# Antibody Fv variants against a Cu-Zn superoxide dismutase

Target, Cu-Zn superoxide dismutase from Sporolactobacillaceae: MTLKNNKGNAIGKALLVQTNNGVLVQVKASGLDPGFHGIHFHEVGRCEGPDFSSAGGHFNPFQKEHGLKNPKGSHAGDLNNITADAQGIVNTTFITRRVTLKKGEKHSLFDLDGSALIIHAKADDQMSNPSGNSGDRVVCGVIKK

Starting Fv, heavy (HC) and light (LC) variable domains: VH: QVQLQESGPGLVKPSETLSLTCTVSGFSLKDYFWHWVRQAPGKGLEWLGVISSFGYKEYNTPFTSRLTISVDTSKNQFSLKLSSVTAADTAVYYCAREENDAFDHWGQGTLVTVSS VL: EIVLTQSPDFQSVTPKEKVTITCRASQSVGEYLHWYQQKPDQSPKLLIKHATTLESGIPSRFSGSGSGTDFTLTINSLEAEDAATYYCQQSFDALPTFGQGTKLEIK

A model of the two together, with the target as the first chain:
């Protein structure tokens, strides 16, 4: 999928692959502030700038609280932070078991409204509702089959 | 209207560097991904690489040591350099725009012949 | 590398006939499969994106189907102007690849 910033510029790509061990996510992007950034699956597959509010909240089919470190969490869409290097480049791969690309399952990213991948301005603290104090949405990509 | 136009020398000597420029009109380079694709005479299409103005790059595996793609946003141009060319690099070279995962606009192509 | 294998390599066809061209991927590409037409001495032209979506300005006699590994381009009533080489292309991973091409000629 294409990753776009708040101005609609093409800044990167992401790839999602269904595996036996979960969904493999590969992210390659540039033009981010150096440091840690929150990244999440969001409940609506729409990336209307500049604020990306069209993507809705975090993907949360099981109605849990935010955060991988929250005892009442996590959202199915919650992920570990990613890191942009000193040049503002992200190049990372990880696996999550909290979502699936298989249709017909409650935690499927291919539901009625689709899903989006969003990178935030700041790090996710992995505890605080609703989004870990991760700040504004700065990158969005529509997840396609 | 969107136009992509390849320019550069049509004849390159073996072992030298092939250098081409794609001039884009109608759109800013910042909004899309920009590709180079080539076609040897009588053969199929071969993808070479992609660039964005924000530093995203990928090169096709056989070309990673010889290929450089670059952007000049002030001229709304992107360029290709292919070093150490041989007769196998003789082809029509196309620049292309990617929108919605597909190559929706192509230049006219320019033939580059590698010959002594 | 994802290899796309087209069939047939070449076909001679009569106008108004239905033509079917296939593309098989070496691994699943989902719906990230696109079709192009290239007439002699011309640049490729996008026909169909994401397996089934007809590009604006392309005649409705062109259609696409399939997902995963097996894809089909169909021309329902061939016209003389459809004599060209047709390519499939995948955009599933970071390394786009093309099929080897299918050349259609008019009898």
């Amino acid at each position: 999928m294409t990753l776009k910033n708040n101005k609609g510029n093409a800044i990167g790509k992401a790839l999602l692959v269904q595996t036996n061990n979960g969904v493999l996510v590969q992210v390659k992007a540039s033009g981010l502030d150096p440091g840690f950034h929150g990244i999440h699956f969001h409940e609506v597959g729409r990336c209307e700038g500049p604020d990306f509010s069209s993507a809705g909240g975090h993907f949360n089919p099981f109605q849990k609280e935010h955060g991988l470190k929250n005892p009442k969490g996590s959202h199915a869409g919650d992920l570990n932070n990613i890191t942009a290097d000193a040049q503002g480049i992200v190049n990372t791969t990880f696996i999550t078991r909290r979502v699936t690309l298989k249709k017909g399952e409650k935690h499927s990213l291919f539901d009625l409204d689709g899903s989006a991948l969003i990178i935030h301005a700041k790090a996710d603290d992995q505890m605080s509702n609703p989004s870990g104090n991760s700040g504004d949405r700065v990158v969005c990509g529509v997840i396609k089959k | 209207q969107v136009q992509l136009q390849e320019s550069g020398p049509g004849l390159v000597k073996p072992s030298e560097t092939l250098s081409l420029t794609c001039t884009v009109s109608g759109f800013s380079l910042k909004d899309y991904f920009w590709h180079w694709v080539r076609q040897a005479p009588g053969k199929g299409l071969e993808w070479l690489g992609v660039i964005s103005s924000f530093g995203y790059k990928e090169y096709n595996t056989p070309f990673t040591s010889r290929l450089t793609i670059s952007v000049d946003t002030s001229k709304n141009q992107f360029s290709l350099k292919l070093s150490s060319v041989t007769a196998a690099d003789t082809a029509v070279y196309y620049c292309a725009r990617e929108e919605n995962d597909a190559f929706d606009h192509w230049g006219q192509g320019t033939l580059v012949t590698v010959s002594s | 590398e994802i290899v796309l294998t087209q069939s047939p390599d070449f076909q001679s066809v009569t106008p108004k006939e239905k033509v079917t061209i296939t593309c098989r991927a070496s691994q699943s590409v989902g719906e990230y499969l696109h079709w192009y037409q290239q007439k002699p001495d011309q640049s490729p032209k996008l026909l169909i994106k994401h397996a089934t979506t007809l590009e604006s300005g392309i005649p409705s006699r062109f259609s696409g189907s399939g997902s995963g590994t097996d894809f089909t381009l169909t021309i329902n009533s061939l016209e003389a102007e459809d004599a060209a080489t047709y390519y499939c292309q995948q955009s599933f991973d970071a390394l786009p690849t093309f099929g080897q091409g299918t050349k259609l000629e008019i009898k």

The site is a lysine-rich surface of strands and adjoining loops. Target Lys13, Lys28 and Lys144 supply positive charge, Ala10 and Gly12 leave the backbone accessible, and Ile11, Leu15 and Val17 offer nonpolar surface. Antibody residues are prefixed HC or LC, and unprefixed residues belong to the target. Numbering is sequential along each chain.

All structures and binding effects described here are computed predictions, not laboratory measurements. Each design is made from, and compared with, the parent sequence, meaning the best one so far.

## 1. HC F54L

With HC F54L, the modelled interaction gets weaker. In CDR-H2, HC Phe54 rests against Asn9 and Ile11 while its backbone hydrogen-bonds to Ser30. Leucine stays hydrophobic but gives up the flat ring. The variant has no reliable pose, so the cause is unclear.

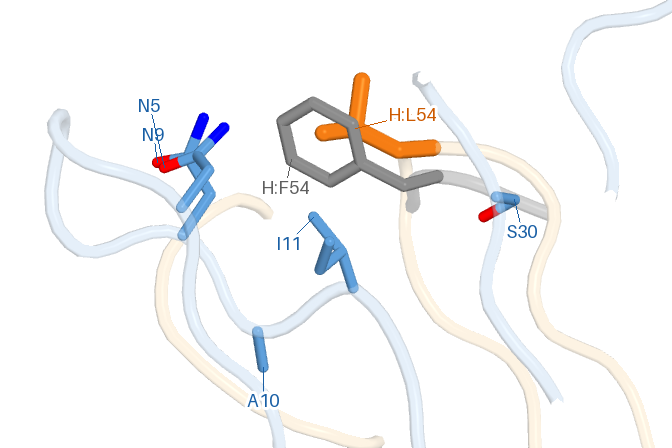
HC F54L beside target Asn9, Ile11 and Ser30, with the old side chain gray, the new one orange and target residues blue. Each close-up shows one of several predicted models, with close polar atoms joined by dashes; the text goes by what most predictions agree on, which may be fewer bonds.

## 2. HC Y56D

HC Y56D scores below the parent sequence. HC Tyr56, also in CDR-H2, lies across Gly12, Lys13 and Lys28. Aspartate complements the lysines in charge, yet yields no dependable pose. A ring that covers glycine and the lysines' hydrocarbon stems may matter more here than charge.

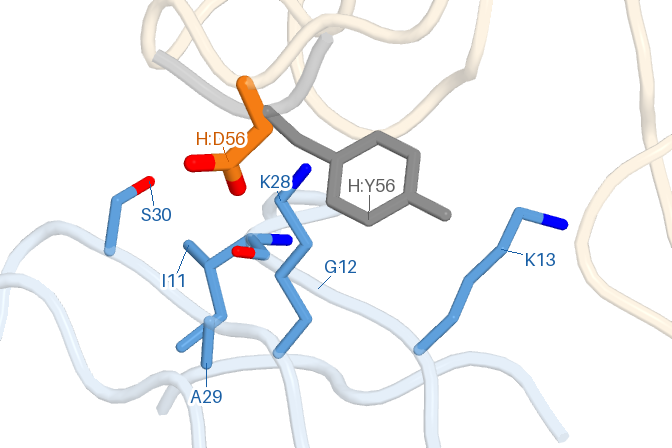
HC Y56D overlaid on the parent's pose, near target Gly12, Lys13 and Lys28.

## 3. LC Y32W

The LC Y32W design is predicted to bind worse. LC Tyr32 in CDR-L1 leans on Lys144 and hydrogen-bonds to its backbone. Tryptophan is bulkier and lacks the hydroxyl, either of which could disturb that fit, though its own placement is uncertain.

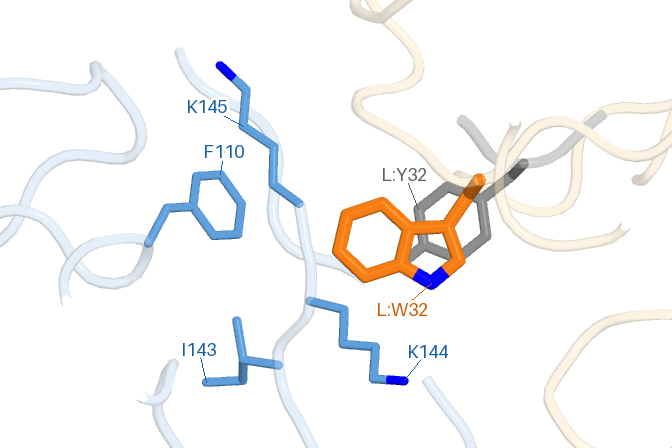
LC Y32W with target Ile143, Lys144 and Lys145.

## 4. HC F54Y

HC F54Y weakens the modelled interaction. Tyrosine preserves the ring that meets Asn9 and Ile11, adding only a hydroxyl. Burying that polar group could be costly, but the complex is too uncertain to show it.

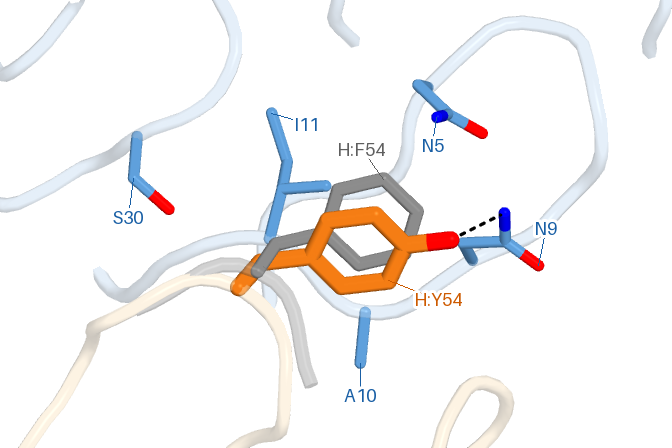
HC F54Y with target Asn9, Ile11 and Ser30.

## 5. HC Y56S

The design carrying HC Y56S scores below the parent sequence. Serine keeps a hydroxyl but is too short to span Gly12, Lys13 and Lys28, and no settled pose emerges. As with aspartate, loss of the ring is the likely cause.

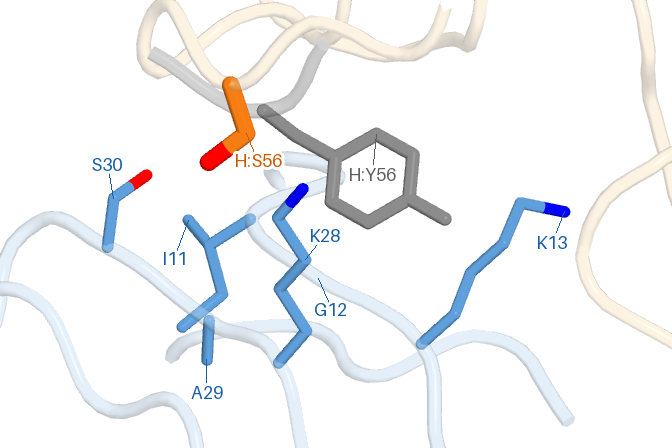
HC Y56S overlaid on the parent's pose, near target Gly12, Lys13 and Lys28.

## 6. HC F33W

Predicted binding worsens with HC F33W. HC Phe33 in CDR-H1 nestles against Thr2, Ala10, Gly12 and Lys13. A larger indole may not fit so close to the strand, although the variant cannot be placed well enough to confirm crowding.

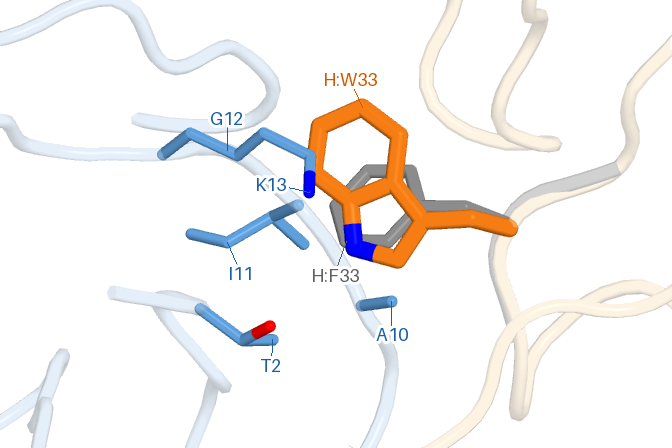
HC F33W overlaid on the parent's pose, near target Thr2, Ala10, Gly12 and Lys13.

## 7. HC E98Q

After HC E98Q, the modelled interaction is weaker. HC Glu98 in CDR-H3 forms a salt bridge with Lys13. Glutamine has nearly the same shape but is neutral, which points to charge as the missing feature. Its contacts remain unresolved.

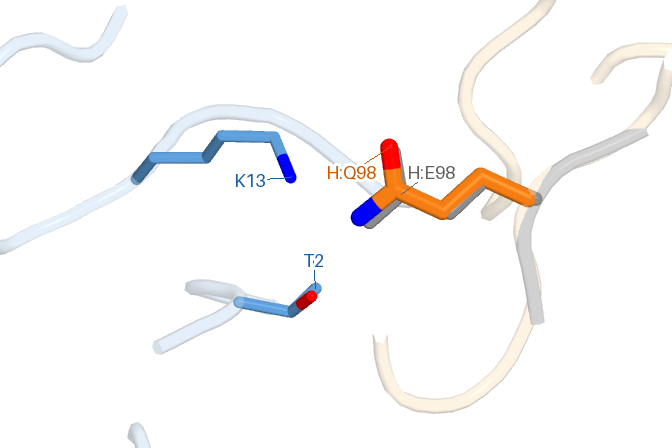
HC E98Q overlaid on the parent's pose, near target Thr2 and Lys13.

## 8. HC E98D

HC E98D is also predicted to bind worse. Aspartate retains the charge that pairs with Lys13 but is a methylene shorter, and gives no trustworthy pose. Together with the glutamine result, this suggests that the salt bridge needs both charge and reach.

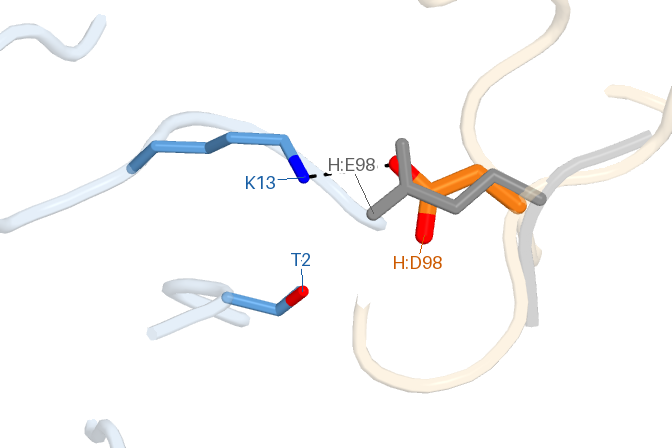
HC E98D with target Thr2 and Lys13.

## 9. HC N100D

HC N100D scores above the parent sequence and is carried forward. HC Asn100 in CDR-H3 only grazes Lys144, whereas the similarly sized aspartate forms a salt bridge with it. LC His50 also gains a hydrogen bond to Lys144, and the backbone of LC Glu31 bonds to that of Lys145. The added charge plausibly helps hold the target's C-terminal end against both chains.

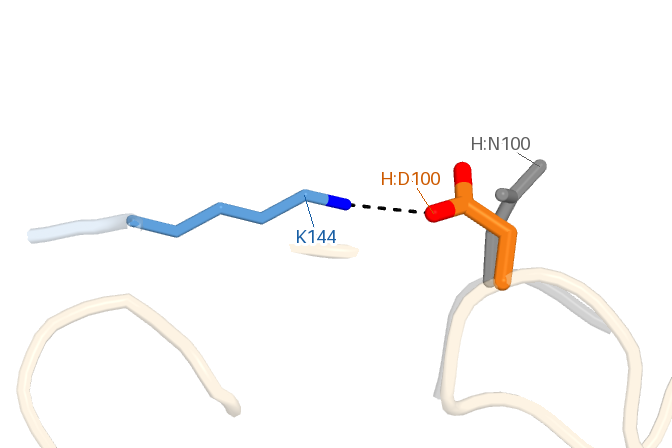
HC N100D with target Lys144.

## 10. HC D31M

With HC D31M, the modelled interaction gets stronger, and the edit is kept. HC Asp31 in CDR-H1 hydrogen-bonds to Asn9, while methionine instead lies against Gly8. Elsewhere, the bond between LC His50 and Lys144 disappears. A flexible nonpolar side chain may be easier to bury against this loop than a carboxylate, but the contacts alone do not explain the gain.

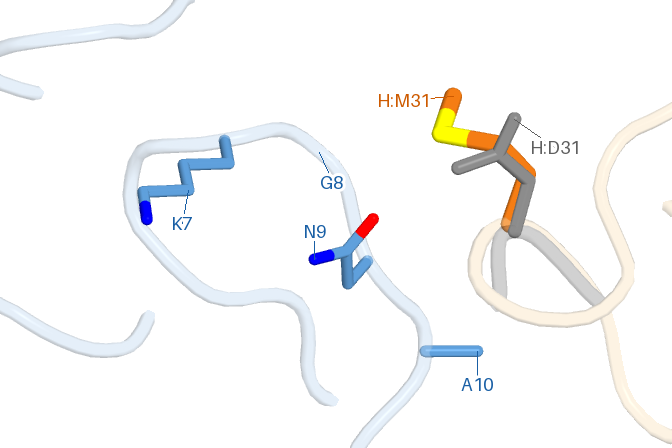
HC D31M with target Gly8 and Asn9.

## 11. HC F54L

HC F54L, now added to HC D31M/N100D, is predicted to bind better and joins the parent sequence. Leucine keeps the packing against Asn9 and Ile11, and the backbone hydrogen bond to Ser30 passes from this position to HC Gly55. HC Ser52 gains a hydrogen bond to the Ala10 backbone, while HC Met31 loses contact with Gly8.

The same edit scores below the starting sequence in design 1, so its value depends on context. The smaller side chain may let CDR-H2 settle closer once one or both intervening edits have steadied the complex.

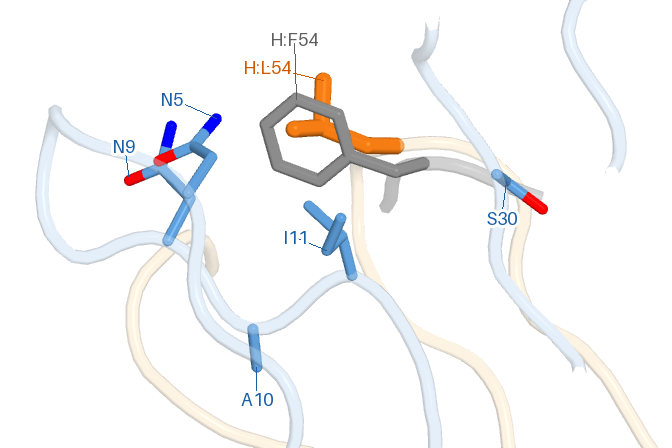
HC F54L with target Asn9, Ala10, Ile11 and Ser30.

## 12. LC A94L

LC A94L strengthens the modelled interaction and is retained. LC Ala94 in CDR-L3 makes no consistent contact, but leucine reaches Lys13, Gln26 and Lys28. It probably fills unused space beside the lysine stems, adding nonpolar contact while their charged tips stay paired with HC Glu98 and HC Glu58.

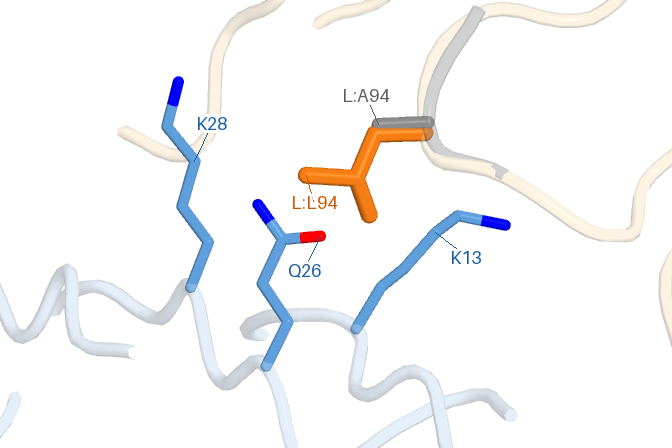
LC A94L with target Lys13, Gln26 and Lys28.

## 13. HC Y56A

HC Y56A scores far below the parent sequence. HC Tyr56 here covers Gly12, Lys13 and Lys28 and makes a backbone hydrogen bond to Ser30. Alanine could in principle keep that bond, so the missing ring is the likelier cause. No reliable pose is available to check this.

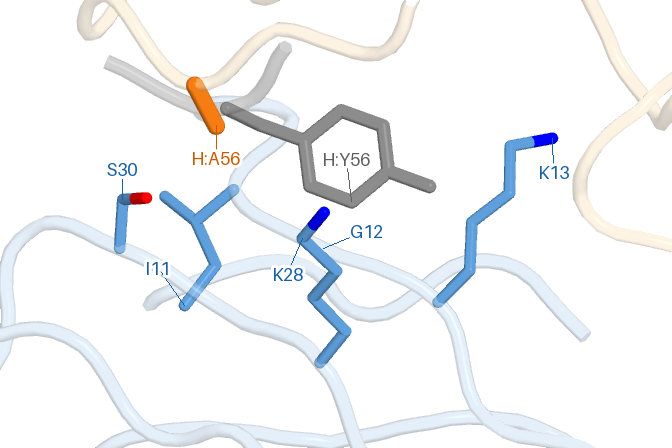
HC Y56A overlaid on the parent's pose, near target Gly12, Lys13, Lys28 and Ser30.

## 14. LC H50W

LC H50W leaves predicted binding about the same and is not kept. LC His50 in CDR-L2 has no persistent contact in the parent sequence, whereas tryptophan lies against Lys144. HC Asp101 also gains a salt bridge to Lys13, and LC Tyr32 meets Lys145. Extra contacts evidently do not guarantee a better prediction.

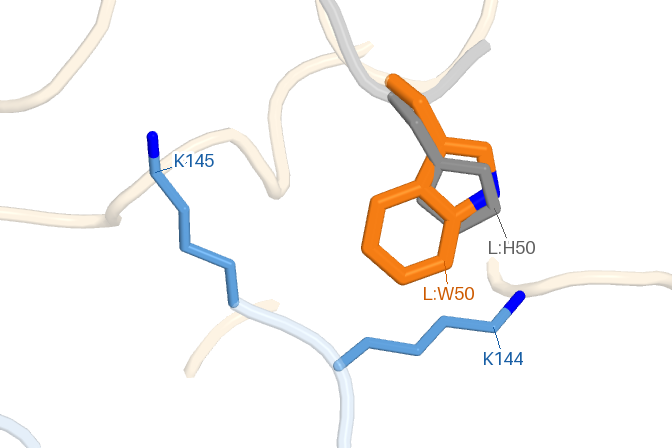
LC H50W with target Lys144 and Lys145.

## 15. HC G55N

HC G55N scores roughly level with the parent sequence, which stays in place. The backbone of HC Gly55 hydrogen-bonds to Ser30, but asparagine only brushes that residue. New packing between HC Lys30 and Asn9 may offset the loss.

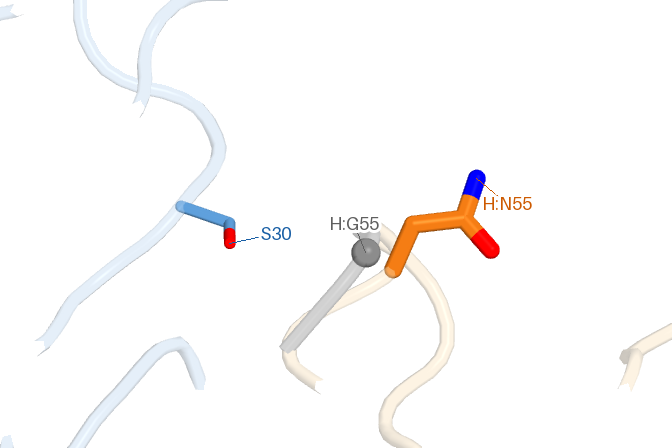
HC G55N with target Ser30.

## 16. HC Y32R

The modelled interaction gets weaker with HC Y32R. Both tyrosine and arginine at this CDR-H1 position make only marginal contact with Ala10, and HC Met31 regains its contact with Gly8, so the contacts do not account for the decline. Positive charge may be unwelcome near this lysine-rich face, or the ring may support the antibody loop.

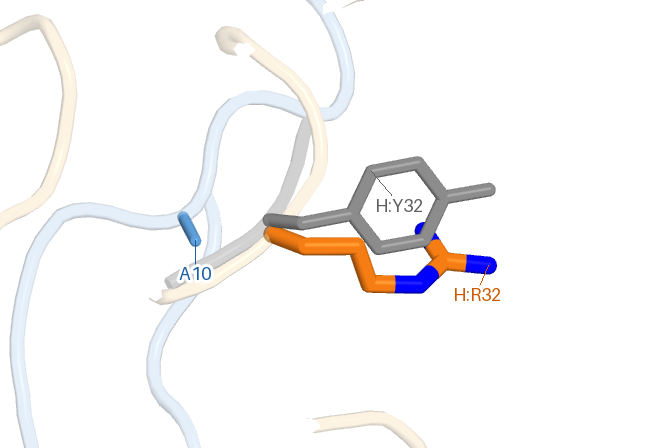
HC Y32R with target Ala10.

## 17. HC Y56E

The HC Y56E design is predicted to bind far worse. It removes the ring lying over Gly12, Lys13 and Lys28, and has no well-defined pose. Glutamate reaches further than aspartate, but apparently neither acid can replace the broad surface of tyrosine.

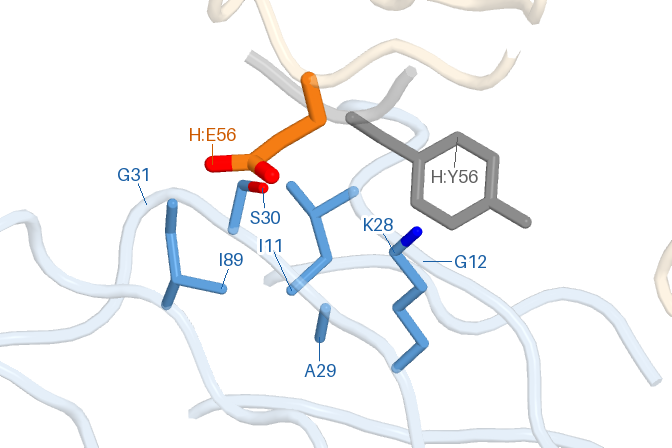
HC Y56E overlaid on the parent's pose, near target Gly12, Lys28 and Ser30.

## Final sequence and what the target favors

The best overall is design 12, which combines HC D31M/F54L/N100D with LC A94L. It scores far above the starting sequence, and its interface is predicted with confidence.

Final Fv: VH: QVQLQESGPGLVKPSETLSLTCTVSGFSLKMYFWHWVRQAPGKGLEWLGVISSLGYKEYNTPFTSRLTISVDTSKNQFSLKLSSVTAADTAVYYCAREEDDAFDHWGQGTLVTVSS VL: EIVLTQSPDFQSVTPKEKVTITCRASQSVGEYLHWYQQKPDQSPKLLIKHATTLESGIPSRFSGSGSGTDFTLTINSLEAEDAATYYCQQSFDLLPTFGQGTKLEIK

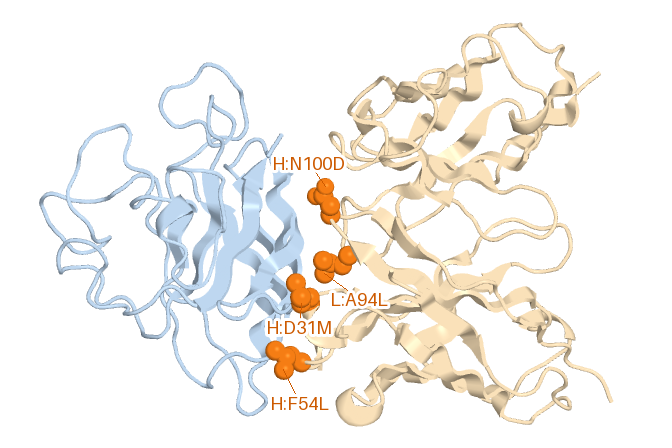
The final complex, with the target pale blue, the antibody pale orange and side chains that differ from the start as orange spheres.

The predictions favor aromatic rings over the target strand around Gly12, supplied by HC Phe33 and HC Tyr56. Hydrophobic side chains extend this core: HC Leu54 against Asn9 and Ile11, LC Phe92 against Leu15 and Val17, and LC Leu94 against Lys13, Gln26 and Lys28. Leucine is preferred at HC position 54 only in the background carrying HC D31M/N100D. Hydrogen bonds involving backbone atoms tie CDR-H1 and CDR-H2 to Ala10, Lys28 and Ser30.

Acidic side chains are favored where they can reach a lysine's tip, as HC Glu98 does with Lys13 and HC Glu58 with Lys28. HC Asp100 and HC Met31 each improve predicted binding when introduced, although neither keeps a steady contact in the final complex.

The predictions argue against small or acidic residues at HC position 56, a shortened or neutralized HC Glu98, tyrosine at HC position 54, arginine at HC position 32, and tryptophan at HC position 33 or LC position 32. Several of these are tested only in the starting background and could behave differently in another. Overall, the favored binder meets the central lysines in two ways, with nonpolar surface along their stems and carboxylates at their tips.